# Substitutions in an antibody against a DUF4926 protein

The target is a DUF4926 domain-containing protein from Mycobacteriaceae, possibly just one domain of it.

Target sequence: MYAEHDVVVLTRDLPEEGLVAGDVGAVVGRYAAGGYEVEFTAADGSTIAVVTLASDDIRPRRRREILHVREVA

Starting antibody Fv: VH: EVQLVESGGGVVQPGRSLRLSCAASGFTVEVPRSHWVRQAPGKGLEWVAVIGPFVDTTYYADSVKGRFTISRDNSKSTLYLQMNNLRAEDTAVYYCARGTIYYDSSSFYLIKGLPYWGQGTLVTVSS VL: QSVLTQPPSVSAAPGQKVTISCSGSSSKTELLKISWYQQLPGTAPKLLIYDNNKRPSGIPDRFSGSKSGTSATLGITGLQTGDEADYYCGTLPPGQPVLVFGGGTKLTVL

The site spans strand residues V28–Y31, G35–E37 and I48–L53, the helical stretch P15–E17, and nearby loops. H: and L: mark the antibody's heavy and light chains, each numbered sequentially; unprefixed residues belong to the target.

Every structure and binding outcome here comes from computation, not experiment. Each variant is compared with the baseline, the best design up to that point.

## H:F54R, H:F108L and H:Y109A

Q: What happens when three aromatic residues are replaced?

A: Predicted affinity is far lower. In the baseline, H:F54 in CDR-H2 lies against V28–Y31 and E37, while H:F108 in CDR-H3 covers Y31, A33, G35, T52 and A54. H:Y109 only grazes T52. The variant cannot be placed reliably, so its contacts are unknown. Losing both phenylalanine rings is a plausible cause.

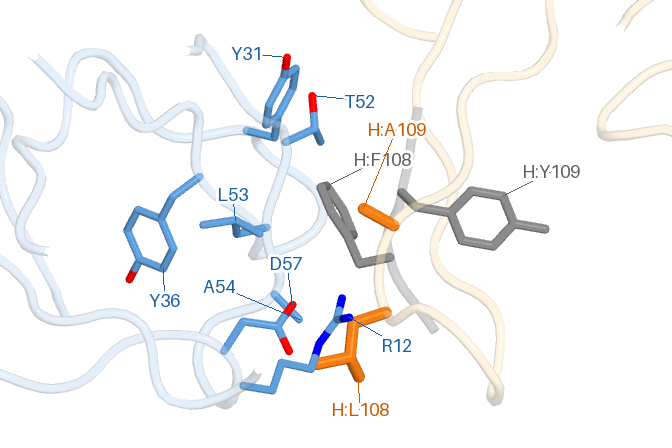
H:F108L and H:Y109A near Y31, T52 and A54, overlaid on the earlier pose, with old side chains gray, new ones orange and target residues blue. Each close-up shows one of several predicted models, with close polar atoms joined by dashes; only those that persist from model to model count as bonds in the text.

## H:F54Y, H:Y59L and L:P94M

Q: How does tyrosine at H:54 fare alongside two other substitutions?

A: The trio is predicted to diminish binding sharply. Tyrosine adds a hydroxyl to the ring beside Y31. H:Y59 had skimmed T47 and V50, and L:P94 had rested on E17. With no trustworthy model of the complex, the cause stays open.

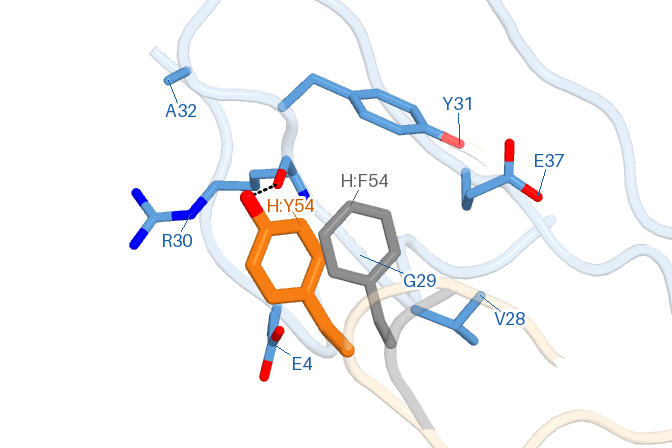
H:F54Y with V28–A32 and E37.

## H:P53V

Q: What does exchanging this CDR-H2 proline for valine do?

A: Predicted binding is improved. Proline touched E37, whereas valine makes no lasting contact. However, H:P32 now meets E37 and H:V55 reaches E39 and V50, while L:P94 packing and an L:G95 hydrogen bond at E17 are lost. Removing proline's backbone constraint may let the loops resettle. H:P53V enters the baseline.

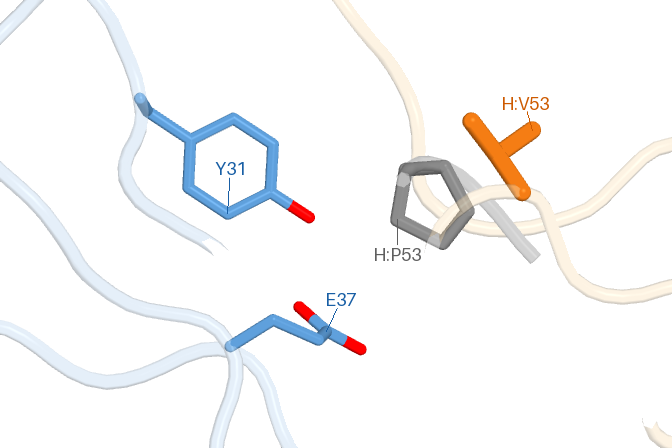
H:P53V beside Y31 and E37.

## H:R33L, H:F54L and H:Y103R

Q: What follows from two new leucines and an arginine?

A: Predicted affinity is much lower, and the binding geometry becomes uncertain. H:R33 in CDR-H1 had formed a salt bridge with E37 and a hydrogen bond to the V50 backbone; leucine's side chain can do neither. The rings against Y31 (H:F54) and A33 (H:Y103) also go, so the arginine's share is unclear.

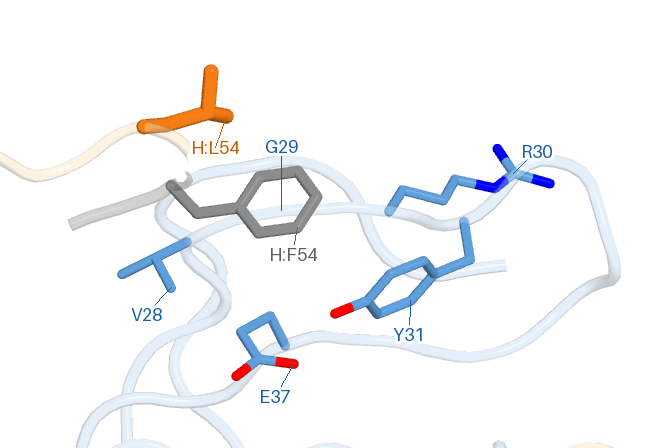
H:F54L near V28–Y31 and E37, superimposed on the earlier pose.

## H:F108Y, H:K112I and L:K33Y

Q: How does replacing two lysines and a phenylalanine play out?

A: Predicted binding is greatly reduced, with no dependable pose. H:K112 had paired with E17 and L:K33 with E16, salt bridges that neutral replacements cannot form. That may explain the loss, though the added hydroxyl at H:108, near Y31, could also contribute.

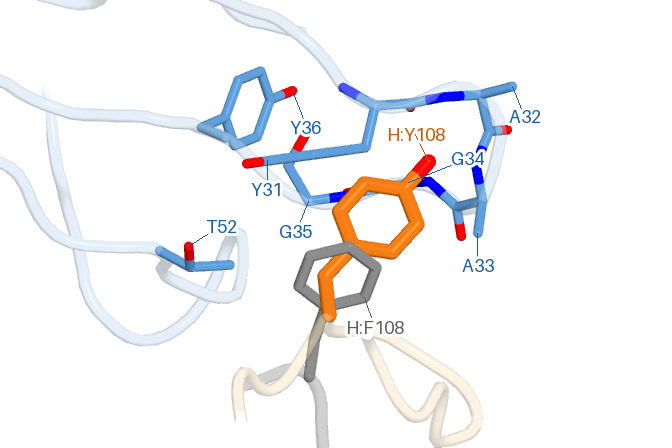
H:F108Y near Y31–Y36 and T52, laid over the earlier pose.

## H:L110I

Q: What is the effect of swapping leucine for its isomer?

A: This substitution alone is predicted to diminish binding severely. H:L110 merely brushes T52, yet the variant has no reliable placement. The contacts do not explain this; isoleucine's branching near the backbone might disturb CDR-H3.

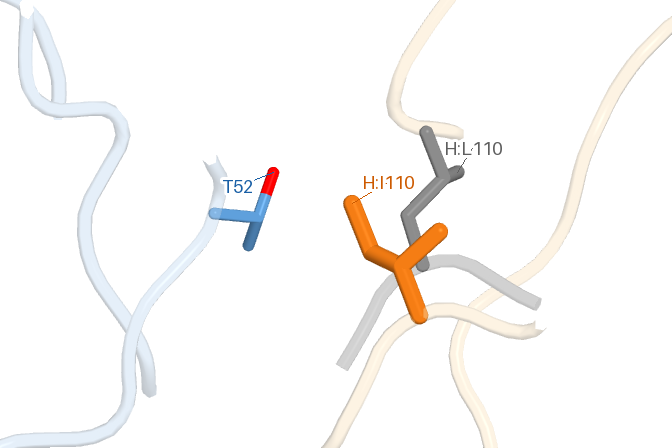
H:L110I next to T52.

## H:Y103G, H:L110I and L:G95Y

Q: And if that isoleucine comes with one glycine gained and another lost?

A: Predicted affinity is again far lower, and the pose unresolved. H:Y103G removes the ring touching A33, while L:G95Y adds bulk where glycine skirted E16, E17 and I48. Since H:L110I causes a large drop alone, its companions cannot be judged.

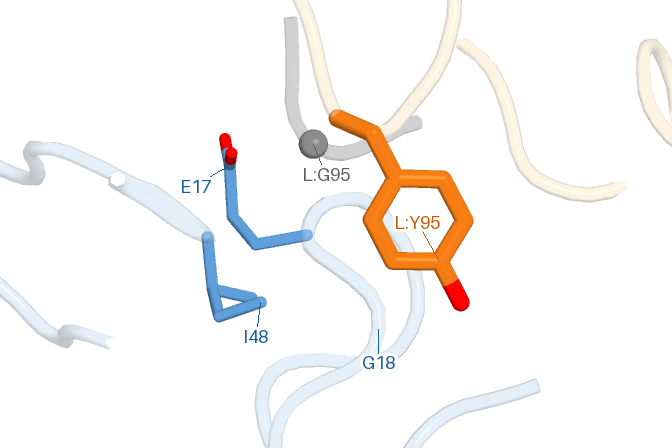
L:G95Y with E17, G18 and I48.

## L:K33H

Q: What does histidine do at this CDR-L1 position?

A: Predicted binding is heavily reduced. The lysine lay along E16 and formed a salt bridge with it, and the variant yields no credible complex. Histidine is shorter and mostly uncharged at neutral pH, so this baseline may depend on lysine's reach or charge.

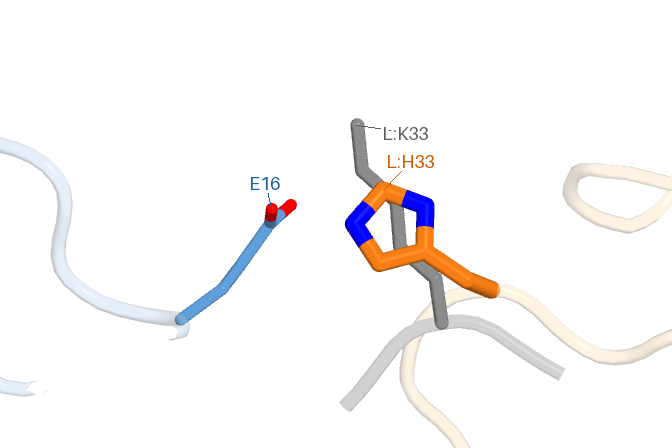
L:K33H beside E16.

## H:F54M, H:Y109H and L:G95N

Q: How do methionine, histidine and asparagine fare together?

A: They are predicted to diminish binding greatly, leaving the antibody's position uncertain. H:Y109 and L:G95 had only marginal contacts, whereas H:F54 lay against V28, G29, Y31 and E37. Flexible methionine may replace a flat ring poorly, but that is not tested separately.

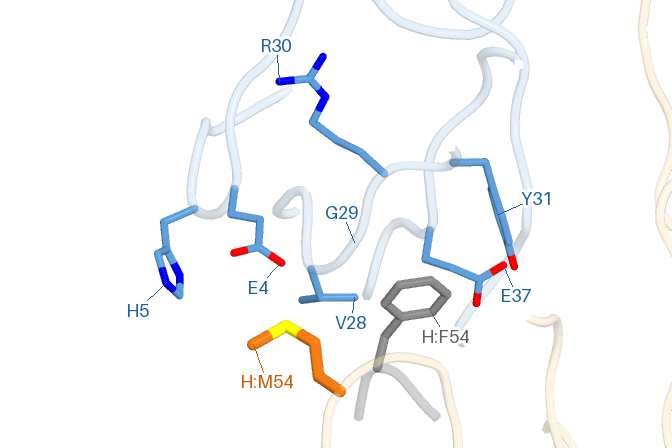
H:F54M with V28–Y31 and E37.

## H:G52L, H:V55T and L:L31H

Q: What comes of altering CDR-H2 and CDR-L1 together?

A: Predicted affinity is much higher. H:L52 nestles against V50, where glycine had no lasting contact. H:T55 keeps V28 but releases E39 and V50, and L:H31 settles against P15, which leucine only grazed.

Elsewhere, H:V53 gains Y31 and H:F54 trades V28 for R30, while H:P32 loses its packing against E37 and L:K33 against E16. New hydrophobic contact at V50 and ring contact at P15 plausibly help, though neither is isolated. All three substitutions join the baseline.

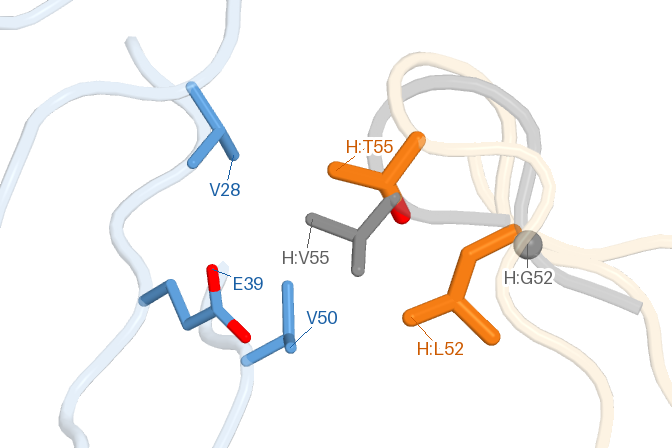
H:V55T and H:G52L with V28, E39 and V50.

## H:L52F, H:F54L and L:L32M

Q: What if the ring moves from H:54 to H:52, with methionine at L:32?

A: Predicted binding is strongly reduced. H:F52 still meets V50, but H:L54 loses R30 while keeping G29, Y31 and E37, and H:V53 slips off Y31. The faint contact between L:32 and E16 also fades. Poorer coverage of R30 and Y31 may be responsible.

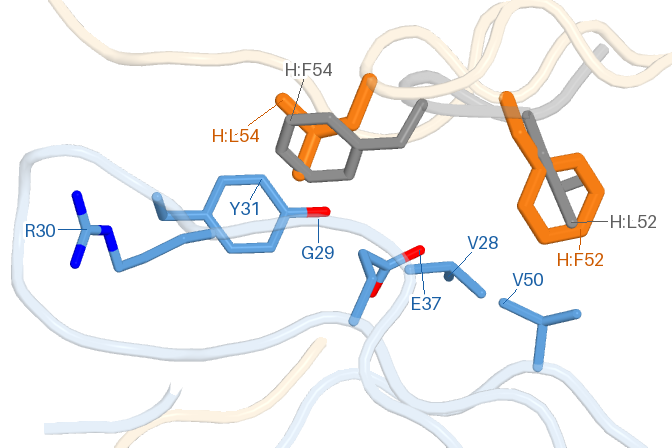
H:F54L and H:L52F with V28–Y31, E37 and V50.

## H:T55F and H:Y109K

Q: What do a new ring in CDR-H2 and a new charge in CDR-H3 bring?

A: Predicted affinity is far lower. H:F55 extends beyond threonine's V28 contact to A3, E4, G29 and R30, while H:K109 skims T52 just as tyrosine did. The broader contact does not explain the drop; crowding at H:55 or loss of loop support from H:Y109 might.

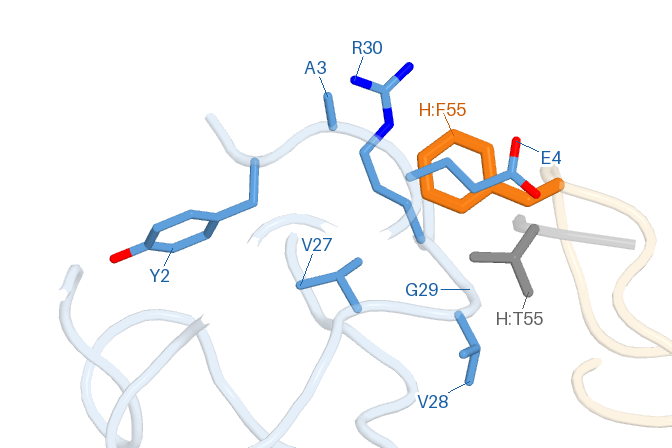
H:T55F near A3, E4 and V28–R30, with the old binder laid onto the new pose.

## H:Y103S and L:P94E

Q: How do serine and glutamate behave in the two CDR3 loops?

A: The pair is predicted to boost binding. H:S103 hardly reaches A33, which tyrosine leaned on, while L:E94 keeps proline's contact with E17 and adds G18. Glutamate beside E17 is electrostatically unpromising, so any benefit may come from packing or backbone freedom. Their effects are inseparable here, and both enter the baseline.

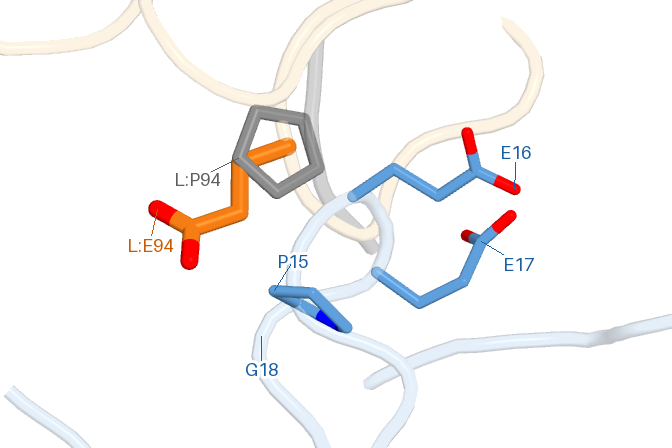
L:P94E alongside P15–G18.

## H:V53R, H:F54A and H:F108T

Q: What results from adding an arginine while shrinking both phenylalanines?

A: Predicted binding is drastically reduced. H:R53 only brushes R30 and Y31, where valine sat against Y31 and E37. H:A54 touches just V28 and E37, and H:T108 retains only G35 and A54. All three positions lose their grip on Y31, a likely reason for the drop.

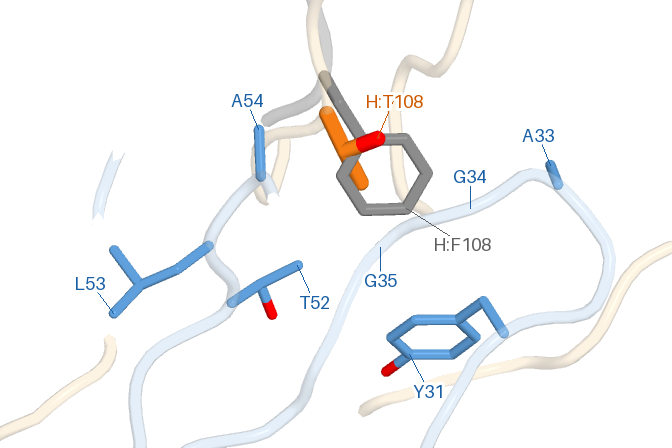
H:F108T with Y31, A33–G35 and T52–A54.

## H:Y59R, H:L110F and L:K33R

Q: What do two arginines and a phenylalanine change?

A: Predicted affinity is much lower. L:R33 forms a salt bridge with E16, which lysine only skims in this baseline. H:F110 rests more firmly on T52, H:F108 gains L53, and H:R59 grazes T47 but no longer V50. Meanwhile, H:E30 loses its hydrogen bond to the A32 backbone and H:P32 leaves Y31. These CDR-H1 losses may outweigh the gains.

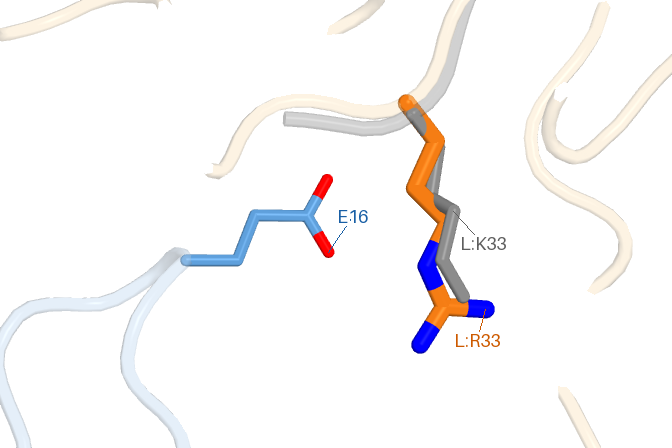
L:K33R next to E16.

## H:F108G

Q: What happens when this side chain is removed altogether?

A: Predicted binding is reduced. Glycine loses Y31 and A33 and stays only loosely near G34, G35 and T52–A54. H:Y109 moves against A54, perhaps compensating in part. This lone substitution supports a contribution from the H:F108 ring.

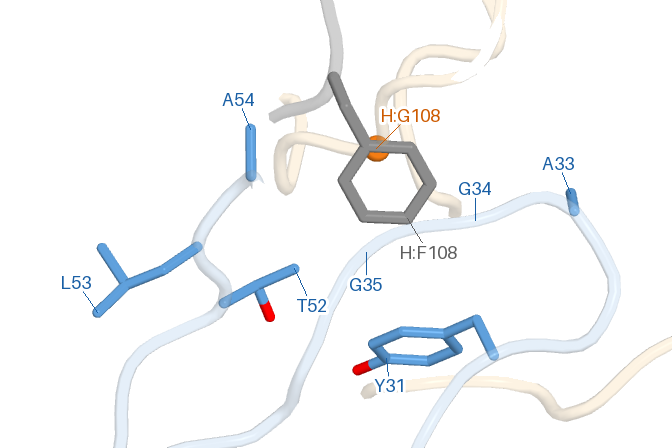
H:F108G with Y31, A33–G35 and T52–A54.

## H:T55D, L:L32A and L:G95I

Q: How does an aspartate fare with two light-chain substitutions?

A: The combination is predicted to diminish binding. Threonine touched V28, whereas H:D55 puts a negative charge near E39. L:A32 largely gives up leucine's contact with E16, while L:I95 fits against E17 and G18, a region glycine only skirted. Repulsion and lost packing may exceed that gain.

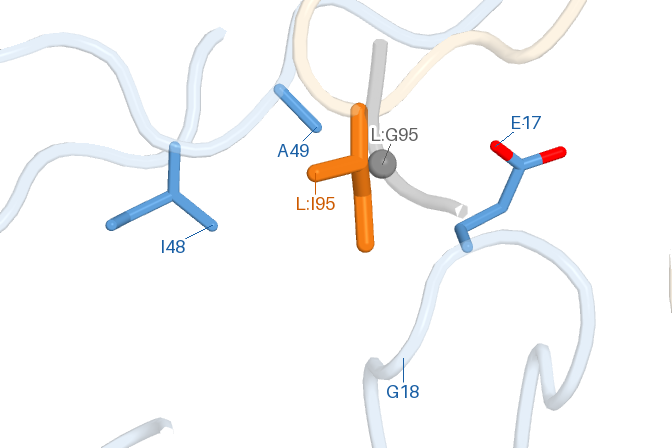
L:G95I with E17, G18, I48 and A49.

## The resulting design

The best design carries H:G52L, H:P53V, H:V55T, H:Y103S, L:L31H and L:P94E. Its predicted affinity is far higher than the starting antibody's, and its interface is modelled with confidence.

Final sequence: VH: EVQLVESGGGVVQPGRSLRLSCAASGFTVEVPRSHWVRQAPGKGLEWVAVILVFTDTTYYADSVKGRFTISRDNSKSTLYLQMNNLRAEDTAVYYCARGTIYSDSSSFYLIKGLPYWGQGTLVTVSS VL: QSVLTQPPSVSAAPGQKVTISCSGSSSKTEHLKISWYQQLPGTAPKLLIYDNNKRPSGIPDRFSGSKSGTSATLGITGLQTGDEADYYCGTLPEGQPVLVFGGGTKLTVL

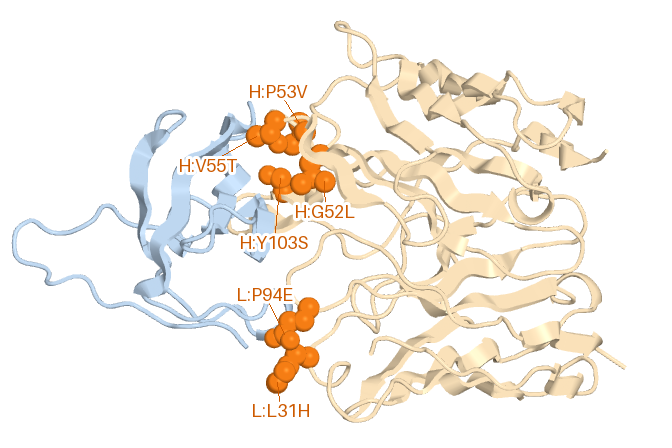
The final complex, with the target pale blue, the binder pale orange and side chains that differ from the start as orange spheres.

## What this target wants

The predictions favor hydrophobic and aromatic cover around Y31. H:F54 and H:F108 both meet it, supported by H:E30, H:P32, H:V53 and H:I101. Every variant replacing either phenylalanine has lower predicted affinity, although only H:F108 is tested alone. Nearby, the preferred combination places leucine at H:52 against V50 and small, neutral threonine at H:55 against V28.

The models also favor positive partners for E37 (H:R33) and E17 (H:K112), with hydrogen bonds from H:R33 and H:E30 to the target's backbone. On the light chain, L:H31, L:L32 and L:E94 line P15–G18.

The predictions argue against H:L110I, L:K33H and H:F108G, each unfavorable alone. Less certainly, they discourage bulk or negative charge at H:55, and additions that cost the CDR-H1 contacts with Y31 and A32.